Side chains at the interface of a minibinder and a phosphoglycerate mutase family protein

The starting design was a 70-residue helical minibinder that lay with its first and third helices against the target, a phosphoglycerate mutase family protein from a viral metagenome. Every structure and every gain, loss or tie described here was computed, not measured.

Target sequence: MNKSVIFIRHGYALHNDLFWKLGKKAYSDYVDTPLLNRGFSQAHHCREIILKEMKQLDRKPDIVLVSPLTRTLQTAMCIFSNDVKMKALDCLVEYPQGGFEKCNIRKERKMLETIYPSIDFTEIDQNLLWSQNEESIDELNGRIKKLWDYIGSLEEKLIVVVSHSSYIGQLKDKKMGDEENELKHCYPYVMNVEYDKEKNFLRAYEVKGDTFEEMTEE

Starting binder: MTKEEVSQLAIDFMIGGEDMKERLKKVFEKLSKEKLKKFVLVLKHFEEAFSEEDKKIFKEFAKEVKEKLQ

Helix 1 ran from the target's loops around N82 and P117, across M77 and C78, to F40 and H44. Helix 3 stretched from the target's T114 and I115 toward P34 and L36. The best design at any moment, the incumbent, was the parent of the next variant.

The first variant made the binder edits K38->N and L41->A. K38 had hydrogen-bonded to the backbone of target T114, which L41 only grazed. Predicted affinity fell. Neither new residue held a steady contact, probably for lack of reach.

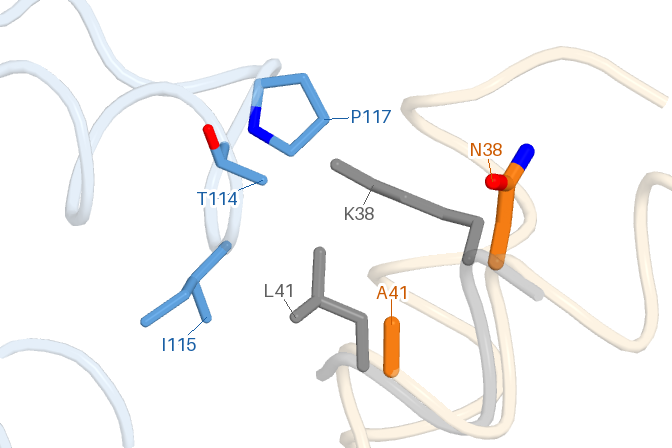
K38->N and L41->A near target T114 and I115, with old side chains gray, new ones orange and target residues blue. Only one of the repeated predictions is pictured each time, with dashes for its possible hydrogen bonds; the text goes by what most predictions agree on, which may be fewer bonds.

E4->K came with Q8->N. E4 had made a backbone hydrogen bond with target N82 and rested on P117 and S118, while Q8 bonded to the backbone of target M77 and lay against S81. By the model, this variant was far less likely to bind. It had no reliable pose, so charge reversal and shortening could not be told apart as causes.

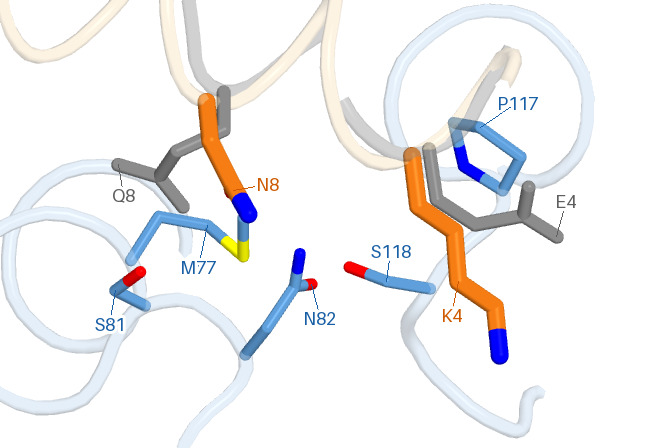
E4->K and Q8->N with target M77, S81, N82 and P117.

Q8->R changed the same glutamine, while I15->Q replaced a residue lying on target H44 and C78. Predicted affinity was lower. R8 added hydrogen bonds to the target's F80 backbone and N82, but Q15 traded H44 for F40, and binder I11 lost Q74 and C78. The extra bonds apparently did not repay the disturbed packing.

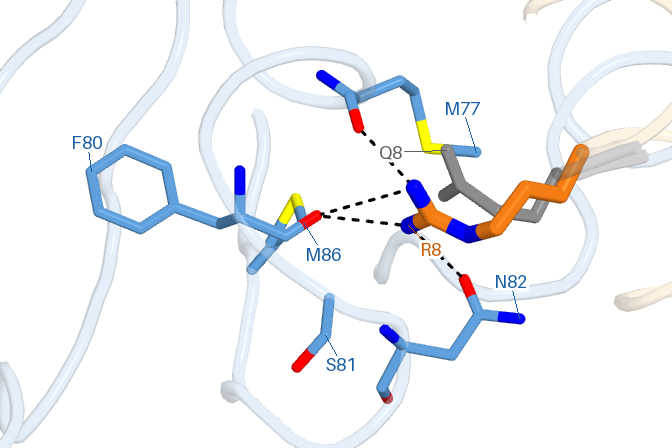
Q8->R with target M77, F80, S81 and N82.

In helix 3, F46->E and E48->V altered residues that touched target Q74 and Y116, and L14 and P34, respectively. Predicted affinity fell sharply. V48 kept the old partners, whereas E46 left them for target F40. Putting a charge in place of a packed ring was the likelier cost.

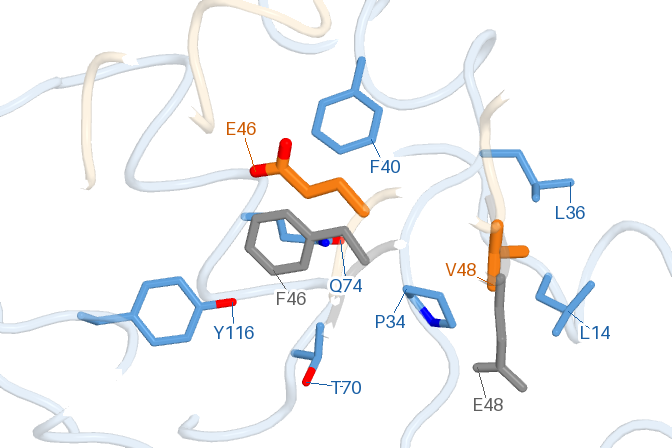
F46->E and E48->V with target L14, P34, Q74 and Y116.

I11->R and F46->L changed the two binder residues on target Q74; I11 also touched M77 and C78. The variant was much less likely to bind, by the model, and could not be placed with confidence. A bulky cation and a smaller hydrophobe may both have fitted this patch poorly.

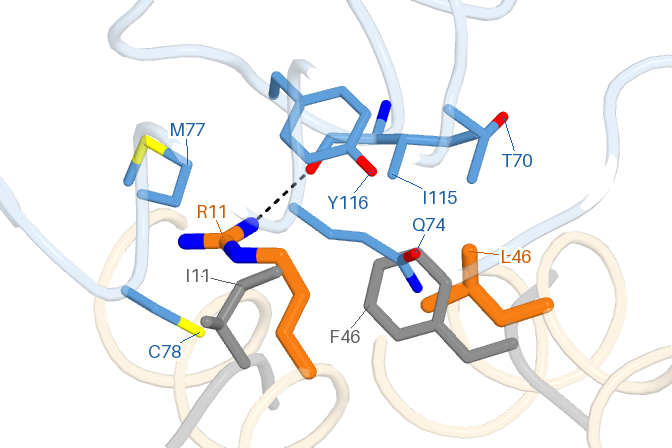
I11->R and F46->L with target Q74, M77, C78 and Y116.

Next came V42->I, at a contact with target I115, and E48->A, at the contact with target L14 and P34. Predicted affinity rose, and this variant became the incumbent. I42 stayed on I115, and A48 kept only P34. Binder Q8 switched its backbone partner from M77 to N82, A49 gained target F40, and I11 lost Q74. Fuller packing on I115 or removal of a charge beside nonpolar residues could explain the gain.

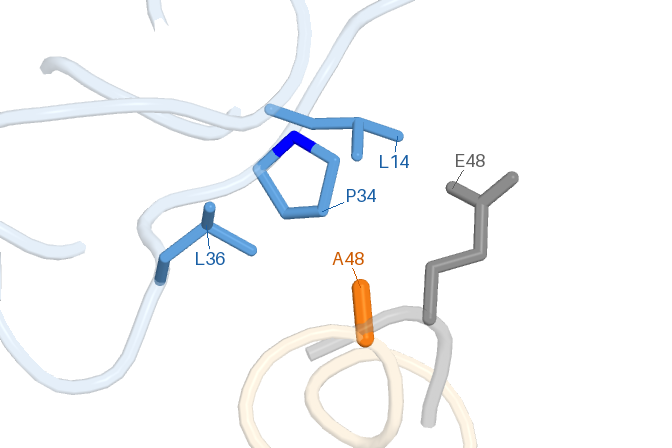
E48->A with target L14, P34 and L36.

L41->Y enlarged the residue grazing target T114, and A49->G trimmed one resting on target L36 and F40. The result was predicted to bind more tightly and took over as incumbent. Y41 now packed on T114, while G49 merely brushed the target loop around L36. Binder Q8 regained M77, and I11 regained Q74. The ring may have added useful surface, or the glycine may have let the helices settle.

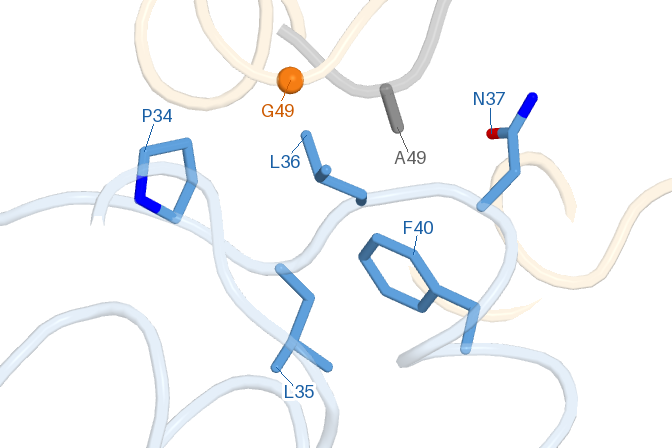
A49->G with target P34, L35, L36, N37 and F40.

E4->P changed the residue beside target N82, P117 and S118, and M14->Q the one lying on target F40. Predicted affinity was lower. P4 had no steady contact, and binder K3 and S7 lost their hold as E5 moved onto P117 and S118. Q14 still met F40, but a polar amide probably suited that ring less well.

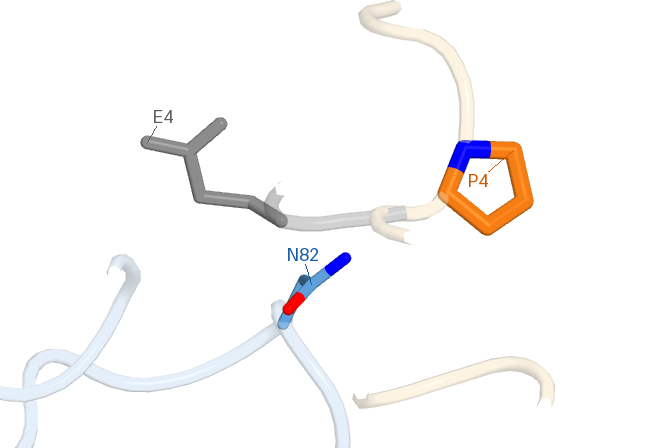
E4->P near target N82, with the old binder laid onto the new pose.

K26->E altered a helix 2 residue with no steady target contact, and H45->N one that touched target K107, M111 and I115. Predicted affinity was essentially unchanged, so the incumbent stayed. E26 remained off the interface, and N45 kept K107 and I115, suggesting that the M111 contact was dispensable.

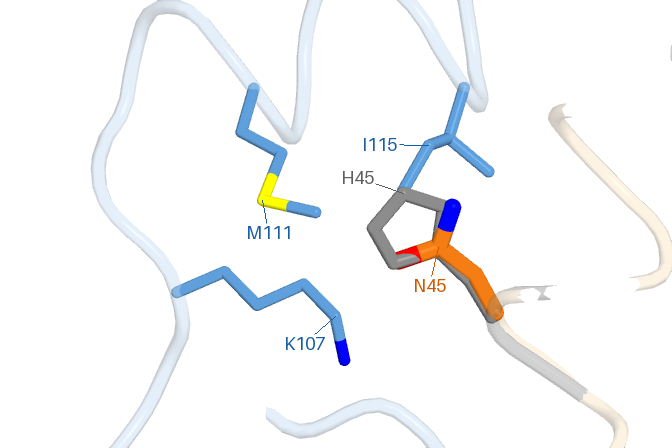
H45->N with target K107, M111 and I115.

I15->V shortened the residue on target H44 and C78, while F46->W enlarged the ring on target Q74, I115 and Y116. Predicted affinity held level, and neither edit was kept. V15 retained only H44. W46 lost I115 but kept Q74 and Y116, hydrogen-bonding to the latter, so a larger aromatic seemed acceptable.

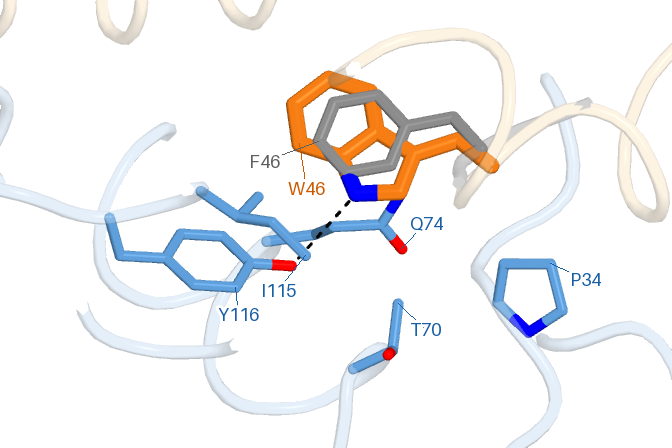
F46->W with target Q74, I115 and Y116.

I15->P, again at the contact with target H44 and C78, accompanied G49->W, where glycine had skimmed the target's P34 to N37 stretch. The model made binding far less likely and offered no dependable pose. Proline could have disrupted helix 1, and tryptophan could have crowded the target loop.

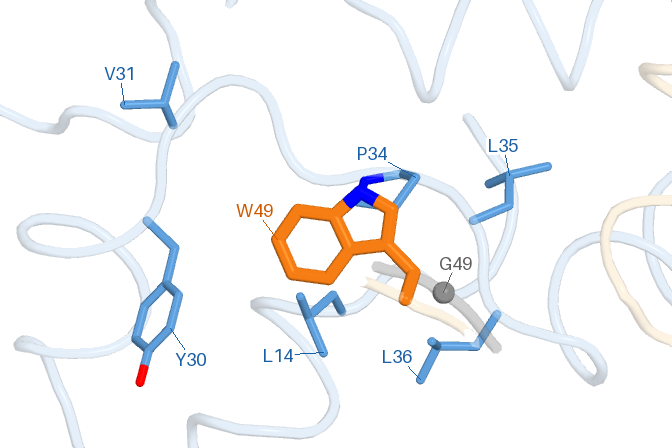
G49->W with target P34, L35 and L36.

Q8->M replaced the amide bonded to the backbone of target M77 and N82, and I15->T the side chain on target H44 and C78. This variant was predicted to bind more weakly. M8 lay on M77 and S81 without hydrogen bonds, and T15 touched only F40. Lost bonding and lost nonpolar packing were both plausible causes.

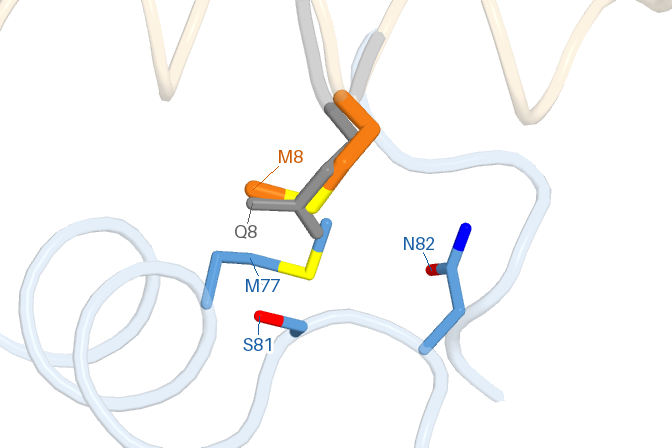
Q8->M with target M77, S81 and N82.

E4->P and F46->W were then combined, changing the contacts around target N82 and P117, and around Q74, I115 and Y116. Predicted affinity barely moved, and the incumbent stood. W46 again bonded to Y116, and binder Y41 gained I115, while P4 hardly reached N82 and binder K3 and S7 let go. Either the tip of helix 1 mattered little, pointing to M14->Q in the earlier loss, or the gains offset it.

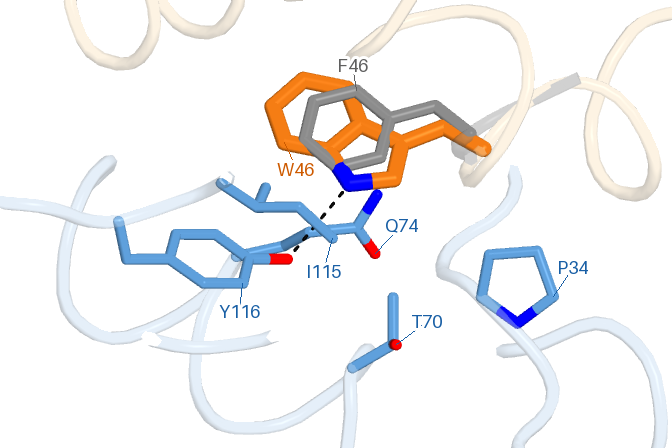
F46->W with target Q74, I115 and Y116.

M14->G and H45->A cut back the side chains on target F40 and on target K107, M111 and I115. Binding became much less likely, by the model, with no trustworthy pose. Stripping packing from both helices at once was presumably too costly.

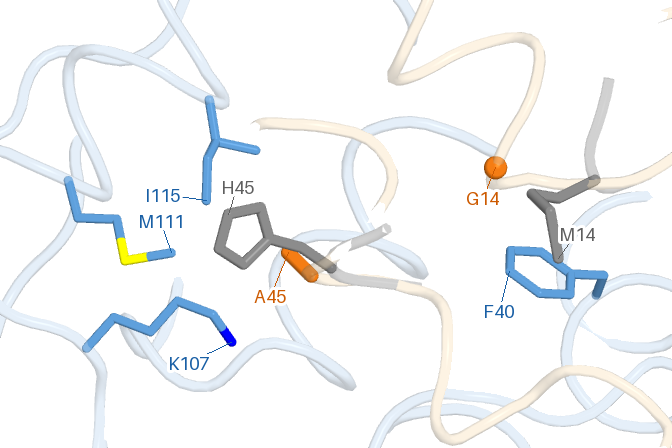
H45->A and M14->G with target F40, K107, M111 and I115.

K3->T changed a residue on target P117, and I11->L the one on target Q74, M77 and C78. Predicted affinity dropped steeply. T3 made no steady contact, and L11 kept M77 but exchanged Q74 and C78 for Y116. Since K3 had lost its contact before at no net cost, the changed branching at position 11 was the stronger suspect.

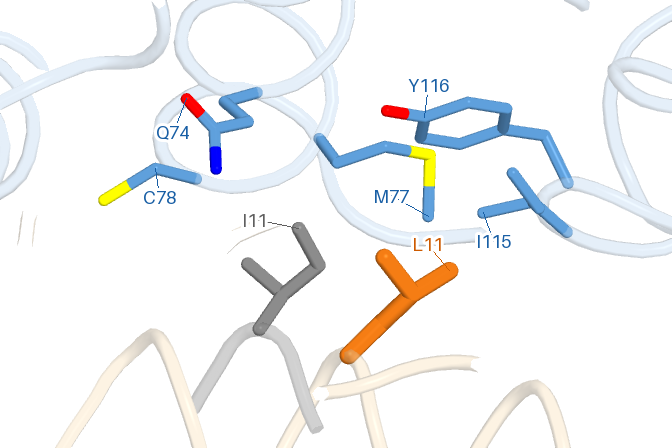
I11->L with target Q74, M77, C78 and Y116.

H45->W and F46->L altered neighbors that shared target I115 and also reached K107 and M111, and Q74 and Y116, respectively. By the model, binding was far less likely. No pose was convincing, leaving crowding at 45 and loss of the ring at 46 as guesses.

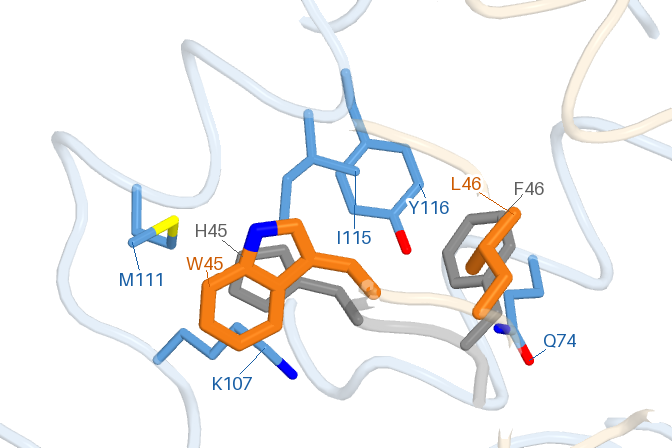
H45->W and F46->L with target Q74, M111, I115 and Y116.

I11->M and F46->V put other hydrophobes in the two positions on target Q74. Predicted affinity was much lower. M11, like leucine, touched target M77 and Y116, and V46 only skimmed P34, T70 and Q74. Shape appeared to matter here as well as hydrophobicity.

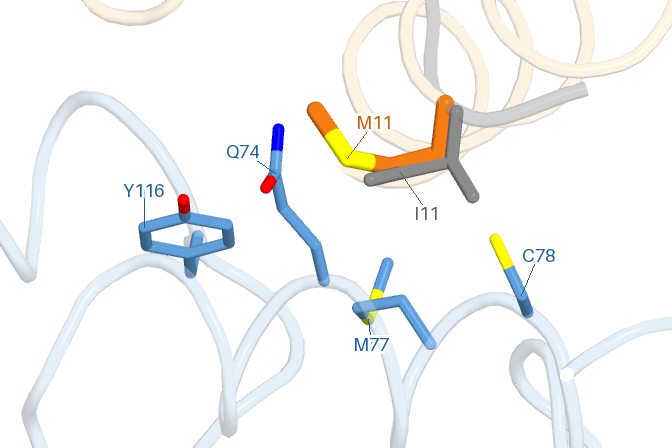
I11->M with target Q74, M77, C78 and Y116.

E4->S and I42->A shrank the residues beside target N82, P117 and S118 and on target I115. The variant was far less likely to bind, by the model, and its placement was uncertain. Given that proline had once been tolerated at 4, thinner packing on I115 seemed the likelier cause.

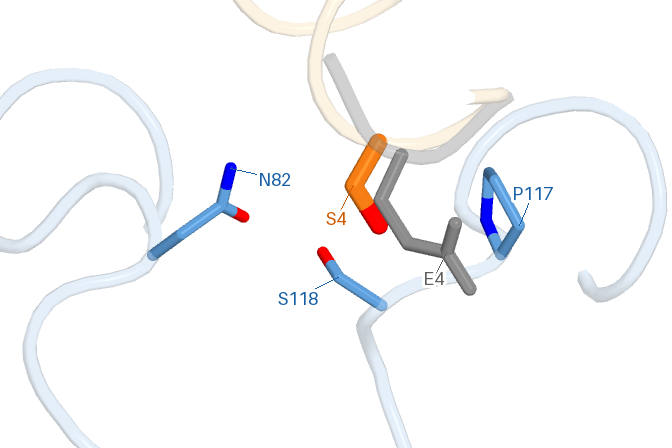
E4->S with target N82, P117 and S118.

The best design overall carried L41->Y, V42->I, E48->A and A49->G, all in helix 3. Its predicted affinity was far higher than that of the start, and its modelled interface was confident.

Final binder: MTKEEVSQLAIDFMIGGEDMKERLKKVFEKLSKEKLKKFVYILKHFEAGFSEEDKKIFKEFAKEVKEKLQ

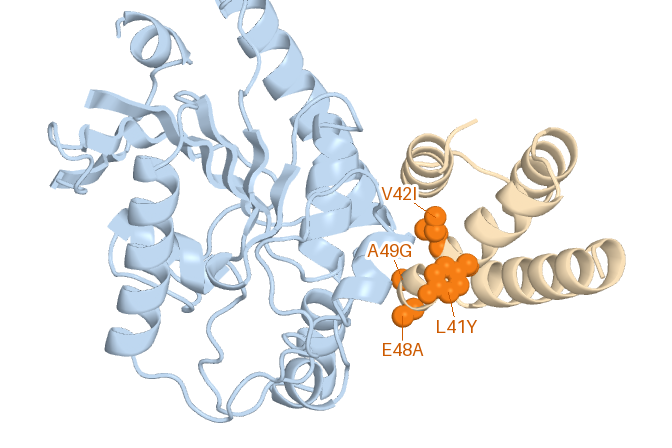
The final complex, with the target pale blue, the binder pale orange and side chains that differ from the start as orange spheres.

Because edits came in pairs, the lessons for single positions remained inferences. The predictions favored a nonpolar center, with isoleucine at binder position 11 on target Q74, M77 and C78, and phenylalanine or tryptophan at 46 against Y116. Around it they favored methionine at 14 on target F40, isoleucine or valine at 15 on H44, and glutamine at 8 to bond with the target backbone. Along target K107 to I115, they favored lysine at 38, tyrosine at 41, isoleucine at 42 and a medium-sized polar residue at 45, with small residues at 48 and 49 facing the P34 loop. The changes to avoid, by the model, were replacing I11, losing the ring at 46, putting polar residues or proline at 15, adding bulk at 49, and cutting the side chains at 14, 42 or 45 to stubs.